Interviewer: The target is an acylphosphatase-like domain-containing protein from Niabella: MITIEISIKGAPVHAAILEQLEQKARELSITGTLTRNSDGTSVLLSSGTEADVTNYVNWFENLSRQQGFRPEVKNIAFKAFYKFSVS

The starting nanobody, numbered sequentially like the target, is: QVQLQESGGGLVMTGGSLRLSCAVSGRTDSINIVAWFRQAPGKEREFVSGMLWSFELTYSADSVKDRFTISRDKTKNTVYLQMNSLKPEDTAVYYCAAAEYTDDSGTSFKGQKYYWGQGTQVTVSS

A model of the two together, with the target as the first chain:
């Protein structure tokens, strides 16, 4: 089990993209949070098995190229979540 | 076009270690994933270990995850597979592979469309 922090810059995360993030997280058994900051940046925390999180981050990288996001990824200490939540 | 060249294969005793190298050249700015696969005689090619190129986030097959480590040297565009505690069942041709970014955001390292290296033989003897 690992947790990856993704800082999302370059463009805001709109409602349609939020739905995609949640749906893919359910598909890959990812738990975590998306926090949208008032300055237009967002932080995505993704927890799961190494395989599942790596696949989720790969999917998100490809989405980011399409949406104009500038993601920054780092591995952080594992955090447990009950589900994937948006705030 | 991406070109891949493996090296470092050879004969090693059970319990030994070997480090494979993969030189990545050509159009490297479009690379999304670099991975190692292997194929033993009479078997299908199988995923061993892979890396998201930009983030260096890695994933290895369960059968090798405690023994094999994928890494890279950014200054040389070189990917490594460190293989420890080798067993006879690890005997195979090992292939380096690279996948480019795609609009299809596949979720599995195994299912990507890869460019392939020529392969390097690893033989683990008793």
């Amino acid at each position: 089990m690992i947790t990856i922090e993704i800082s999302i810059k370059g463009a805001p995360v709109h409602a349609a993209i939020l739905e995609q993030l949640e749906q893919k997280a359910r598909e890959l058994s990812i738990t975590g949070t998306l926090t949208r900051n008032s300055d237009g940046t967002s932080v995505l925390l993704s927890s799961g098995t190494e395989a599942d999180v790596t696949n989720y981050v790969n999917w998100f990288e490809n989405l980011s190229r399409q949406q104009g996001f500038r993601p920054e990824v780092k591995n952080i200490a594992f955090k447990a979540f009950y589900k994937f939540s948006v705030s | 076009q991406v070109q891949l060249q493996e090296s470092g294969g050879g004969l090693v005793m059970t319990g030994g270690s070997l480090r494979l190298s993969c030189a990545v050249s050509g159009r490297t700015d479009s690379i999304n994933i670099v991975a190692w696969f292997r194929q033993a005689p009479g078997k299908e090619r199988e995923f061993v270990s892979g890396m998201l190129w930009s983030f260096e986030l890695t994933y290895s097959a369960d059968s090798v995850k405690d023994r094999f480590t994928i890494s890279r040297d950014k200054t040389k565009n070189t990917v490594y597979l460190q293989m420890n505690s080798l067993k006879p069942e690890d005997t195979a041709v090992y292939y380096c592979a690279a996948a480019e970014y795609t609009d299809d955001s596949g979720t599995s390292f195994k299912g990507q469309k890869y460019y392939w290296g020529q392969g390097t033989q690893v033989t683990v003897s008793s």

Designer: All structures and outcomes here are computed predictions, not measurements.

Interviewer: Could N32I cost the binder some of its grip on the target?

Designer: Yes, the predicted grip loosens sharply. Binder N32, in CDR1, hydrogen-bonds to N58 on a target helix. Isoleucine's side chain cannot make that bond, which may be why the variant has no reliable placement.

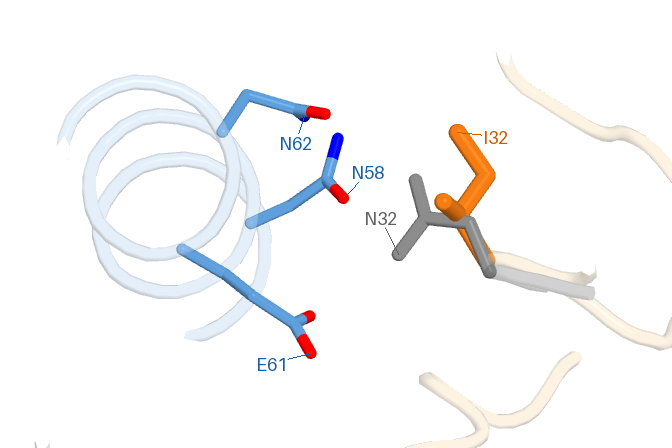
N32I overlaid on the earlier pose near target N58, E61 and N62, with the old side chain gray, the new orange and target residues blue. In every panel, a dashed line is a polar contact in that particular model; the text counts only contacts that most of the models share.

Interviewer: True or false: relative to the running best, S105P would favor binding.

Designer: True, predicted binding improves, and S105P is carried forward. In CDR3, serine touches and hydrogen-bonds to target W59. Proline gives up the bond but rests against target W59 and N62, while binder N32 gains a hydrogen bond to that N62. The rigid ring may steady the loop.

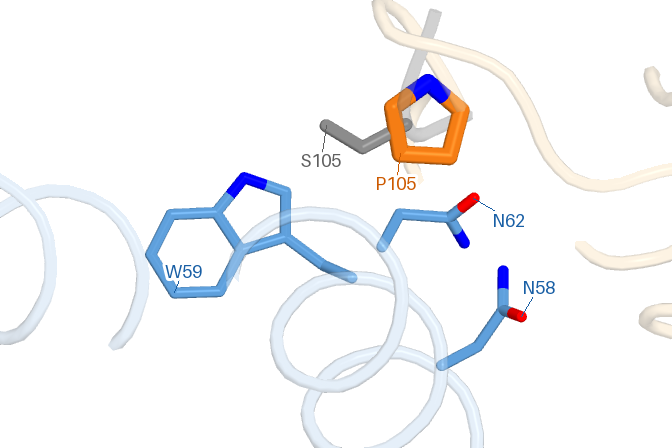
S105P with target N58, W59 and N62.

Interviewer: Would ordering T102D give me a better binder than I have now?

Designer: No, a much worse one is predicted. This CDR3 position keeps its backbone hydrogen bond to target N62, and binder T107 gains one to target N58. However, binder N32 loses its bonds to target E61 and N62, and binder L57 leaves target I4. The added charge may unsettle the neighboring loops.

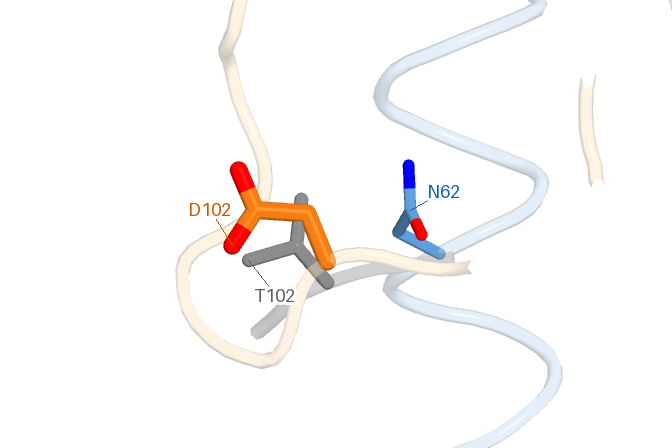
T102D with target N62.

Interviewer: I'm thinking about Y101F for the binder. Worth it?

Designer: Not for binding; little change is expected, so tyrosine stays. Removing the hydroxyl costs this CDR3 residue its hydrogen bond to target E61, but the ring still lies against target E61 and R65. The hydroxyl appears dispensable.

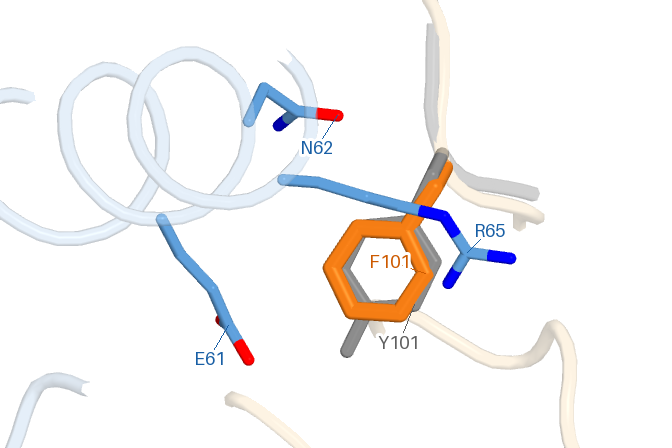
Y101F with target E61, N62 and R65.

Interviewer: Could T102D+P105G+F109P weaken the binder's hold?

Designer: Yes, the modelled hold is far weaker, with no trustworthy pose. In the running best, binder T102 bonds to target N62, binder P105 touches target W59 and N62, and binder F109 touches target T54 and makes a backbone hydrogen bond to target N55. T102D is already harmful alone, and the shares of the other CDR3 mutations cannot be separated.

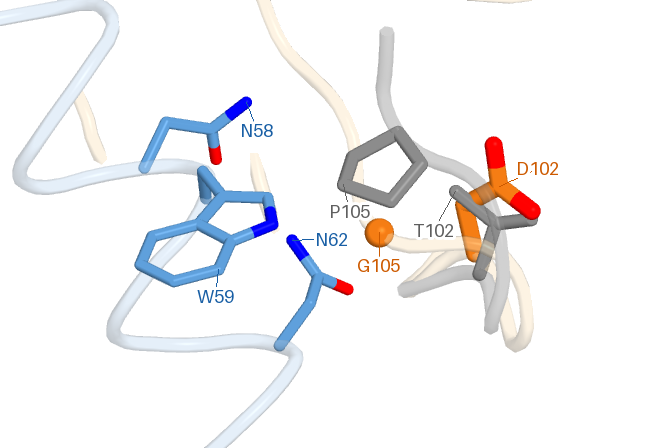
P105G and T102D with target N58, W59 and N62.

Interviewer: True or false: L52T would improve on the running best.

Designer: False; predicted binding falls steeply. Binder L52, in CDR2, nestles against T54, V57 and N58 on the target helix. Threonine is shorter and more polar, so it probably cannot fill that space, and no convincing complex emerges.

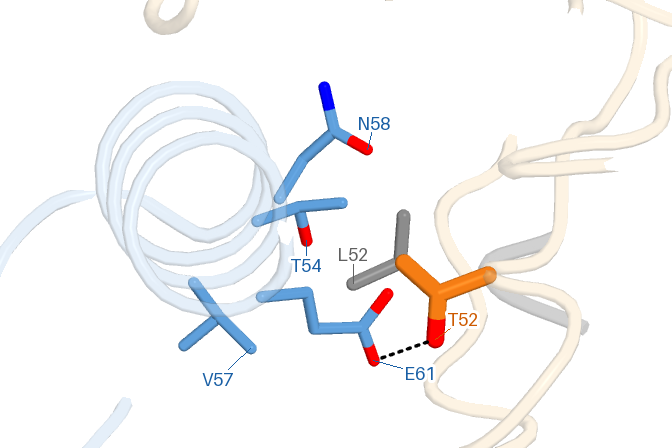
L52T with target T54, V57, N58 and E61.

Interviewer: Would ordering F109P alone get me a better binder?

Designer: No, a worse one, by prediction. Phenylalanine's contact with target T54 and its backbone bond to target N55 give way to a faint brush with target N55 and N58. Binder L57 also leaves target T54. Proline is smaller, restricts the backbone and lacks an amide hydrogen, any of which could matter.

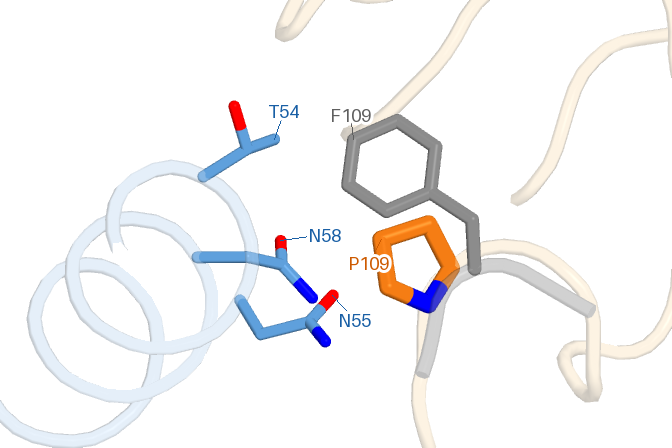
F109P with target T54, N55 and N58.

Interviewer: I'm considering I33L. Is it worthwhile?

Designer: Probably not; binding is predicted to fall a long way. Binder I33, in CDR1, sits against target N58, which leucine hardly reaches. Neighboring binder N32 also loses its bonds to target E61 and N62. These side chains are the same size, so isoleucine's branching near the backbone may be what positions the loop.

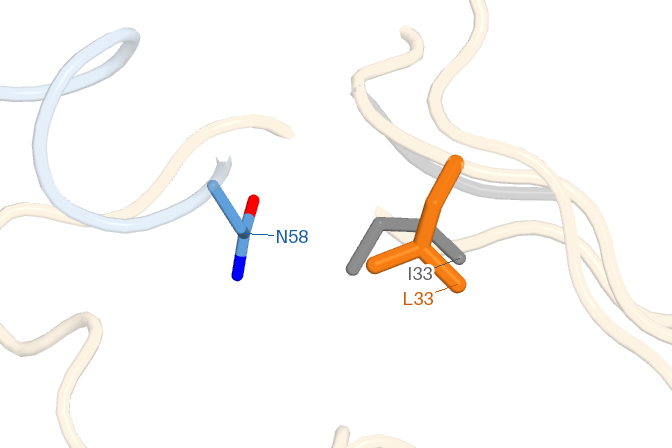
I33L with target N58.

Interviewer: Could F109T cost the binder some grip?

Designer: Yes, a great deal in the prediction. The ring that lies against target T54 becomes a small polar group, and the binder can no longer be placed with confidence. Lost nonpolar bulk is a plausible cause.

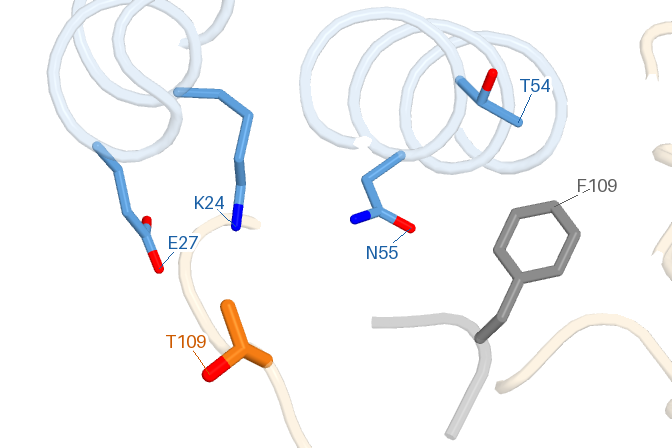
F109T overlaid on the earlier pose, with target K24, E27, T54 and N55.

Interviewer: True or false: compared with the running best, L57V would favor binding.

Designer: False; it is predicted to disfavor binding. Binder L57, in CDR2, spans I4 on a target strand and T54 and V57 on the target helix. Valine keeps target I4 and T54 but misses target V57, suggesting that reach matters as well as hydrophobicity.

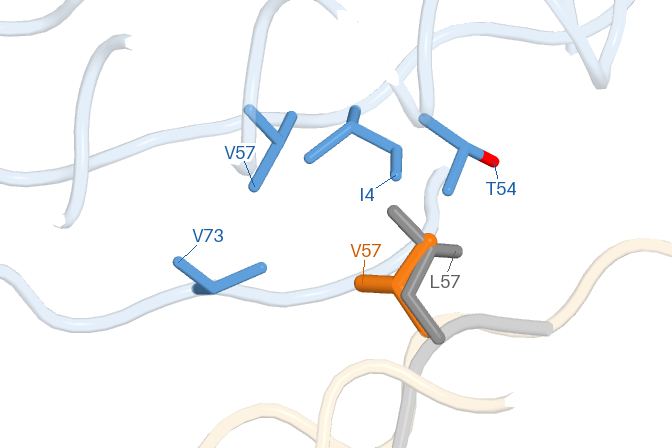
L57V with target I4, T54, V57 and V73.

Interviewer: If I order D103Y, do I get a better binder?

Designer: No, a far worse one is expected, with no dependable pose. Binder D103, in CDR3, only grazes target Q66, so its contacts don't explain the drop.

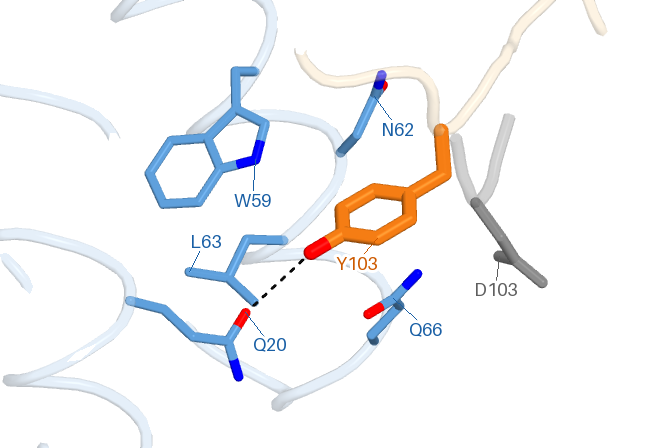
D103Y with target Q20, W59, N62, L63 and Q66.

Interviewer: How about L52S? Worth making?

Designer: Probably not; a large loss of binding is predicted, and the pose becomes uncertain. Serine offers little to replace leucine against target T54, V57 and N58. Like the threonine trial, this suggests that the position needs a sizeable nonpolar side chain.

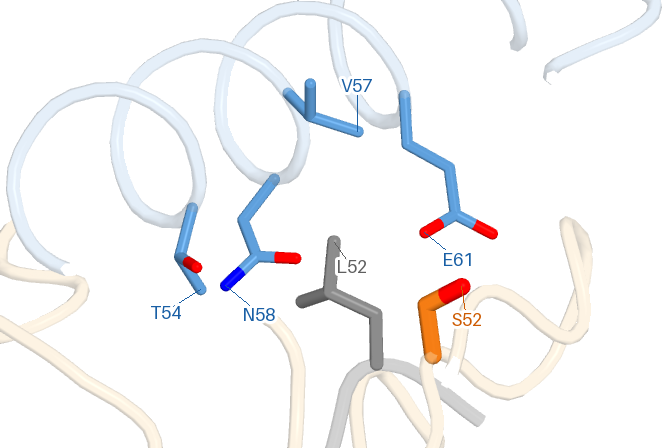
L52S with target T54, V57, N58 and E61.

Interviewer: Could S54N loosen the binder's grip?

Designer: No, the predicted grip tightens greatly, and S54N joins S105P in the running best. Both serine and asparagine at this CDR2 position hydrogen-bond to target E61, and binder L57 actually loses contact with target T54. The longer amide may meet the glutamate at a better angle, but the contacts alone don't account for the gain.

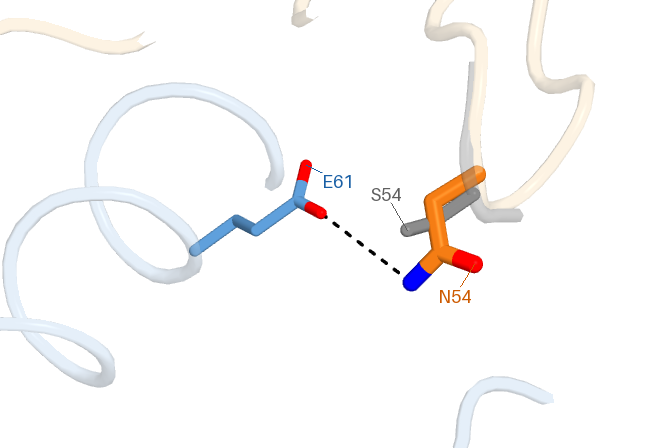
S54N with target E61.

Interviewer: True or false: on this new running best, T102D would favor binding.

Designer: False; computed binding again drops heavily. This time the backbone bond to target N62 goes. Binder L57 regains target T54, but binder N32, I33 and Y59 lose contacts with target N62, N58 and T54, respectively. In both backgrounds, aspartate seems to disturb more than its own site.

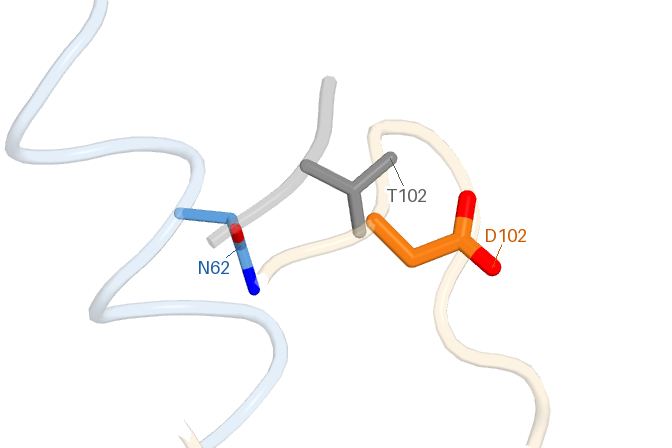
T102D beside target N62.

Interviewer: Would ordering Y59M give me a better binder than the current one?

Designer: No, the prediction is much worse. Binder Y59, in CDR2, covers target E50, A51, T54 and N55 and hydrogen-bonds to that N55. Methionine retains only target A51, and binder N32, I33 and T107 lose contacts too. A flexible chain seems a poor substitute for a broad ring with a polar tip.

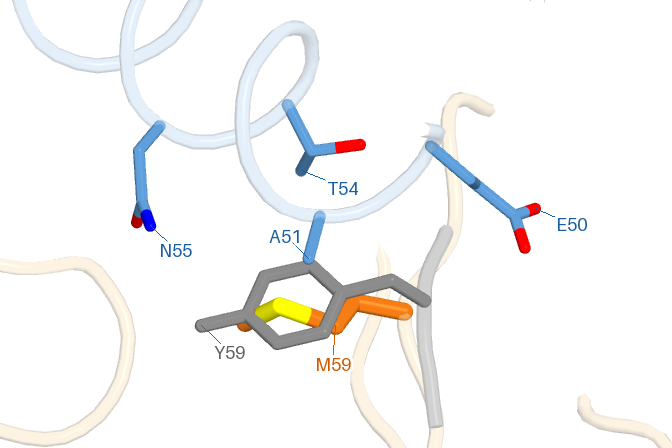
Y59M with target E50, A51, T54 and N55.

Interviewer: I'm thinking about N54S+P105S+F109I. Worth it?

Designer: Probably not; predicted binding falls sharply. Binder S54 scarcely meets target E61, and binder S105 trades target W59 and N62 for a backbone bond to target K24. Binder I109 does contact target T54, N55 and N58, but binder N32, I33 and T107 lose contacts. Undoing both earlier gains probably hurts, though isoleucine's own effect is not isolated.

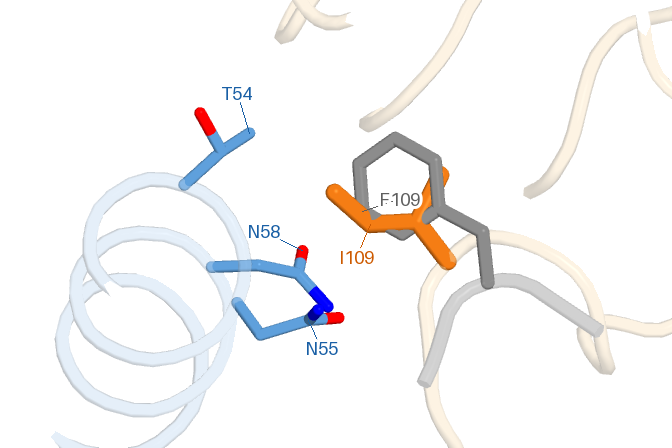
F109I with target T54, N55 and N58.

Interviewer: Could N54R+Y101F+F109L cost the binder some of its hold?

Designer: No, the modelled hold strengthens, and all three enter the running best. Binder R54 exchanges the bond to target E61 for one to the backbone of target P71, on a strand. Binder F101 stays against target E61 and R65 without the hydroxyl's bond. Binder L109 leaves target T54, keeps target N58 and makes a backbone bond to target N55.

Elsewhere, binder L57 regains target T54, while binder N32 loses its bond to target N62 and binder F55 leaves target V57. Arginine's reach may help, but no single mutation can take the credit.

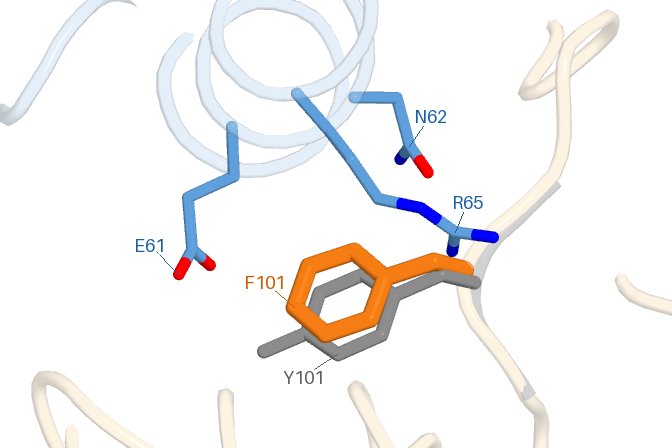
Y101F beside target E61, N62 and R65.

Interviewer: True or false: relative to the running best, D103R would favor binding.

Designer: False; predicted binding is about the same, so aspartate stays. Either residue only skims target Q66, although binder T107 gains a backbone bond to target N55. Since a large, oppositely charged residue is tolerated, neither size alone nor loss of the negative charge seems to explain the tyrosine result.

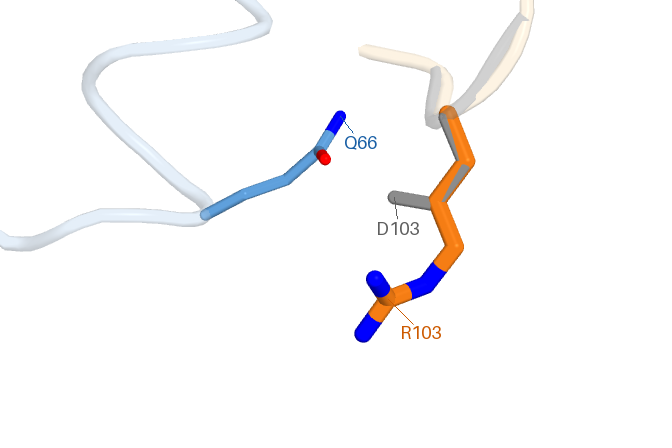
D103R with target Q66.

Interviewer: Would ordering N32Y+T102V+D103K give me a better binder?

Designer: No, a far worse one is predicted, with no credible placement. Beforehand, binder N32 bonds to target N58, binder T102 makes a backbone bond to target N62, and binder D103 just brushes target Q66. Harm from replacing the asparagine would fit the N32I trial, but any of these mutations could contribute.

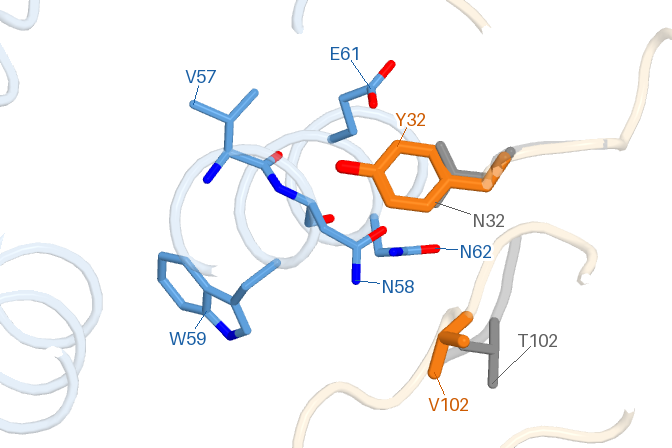
N32Y and T102V overlaid on the earlier pose, with target V57, N58, W59, E61 and N62.

Interviewer: Which design comes out best overall?

Designer: The one carrying S54R+Y101F+S105P+F109L. It is predicted to bind far better than the start, with a confidently modelled interface: QVQLQESGGGLVMTGGSLRLSCAVSGRTDSINIVAWFRQAPGKEREFVSGMLWRFELTYSADSVKDRFTISRDKTKNTVYLQMNSLKPEDTAVYYCAAAEFTDDPGTSLKGQKYYWGQGTQVTVSS

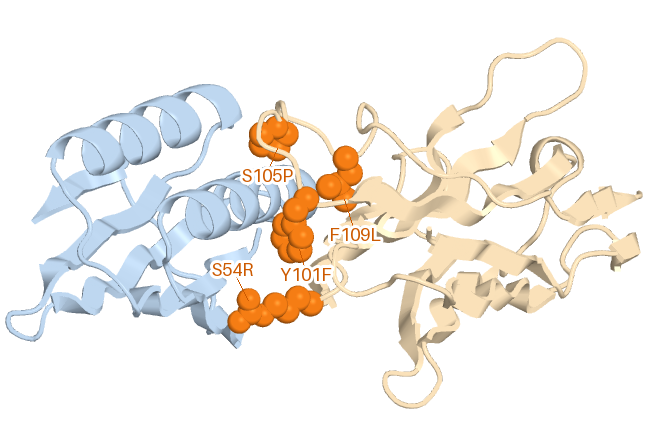
The final complex, with the target pale blue, the binder pale orange and side chains that differ from the start as orange spheres.

Interviewer: What does this target want from a binder?

Designer: The predictions favor nonpolar cover over the target helix around T54 and V57 and the adjoining strands. In CDR2, that means leucines at binder 52 and 57 and a tyrosine at binder 59 that also bonds to target N55. Binder F55 covers target E61, P71 and V73, though no trial varies it.

They also favor polar partners beside that patch: binder N32 for target N58, with I33 retained next to it in CDR1. At binder 54, asparagine facing target E61 beats serine, and arginine reaching the target P71 backbone belongs to the best combination.

In CDR3, they favor an aromatic ring at 101 against target E61 and R65, threonine at 102, proline at 105 against target W59 and N62, and a bulky nonpolar residue at 109, either phenylalanine or, in the best combination, leucine.

The binder changes they disfavor are small polar residues at 52, valine at 57, methionine at 59, isoleucine at 32, leucine at 33, aspartate at 102, tyrosine at 103, and proline or threonine at 109.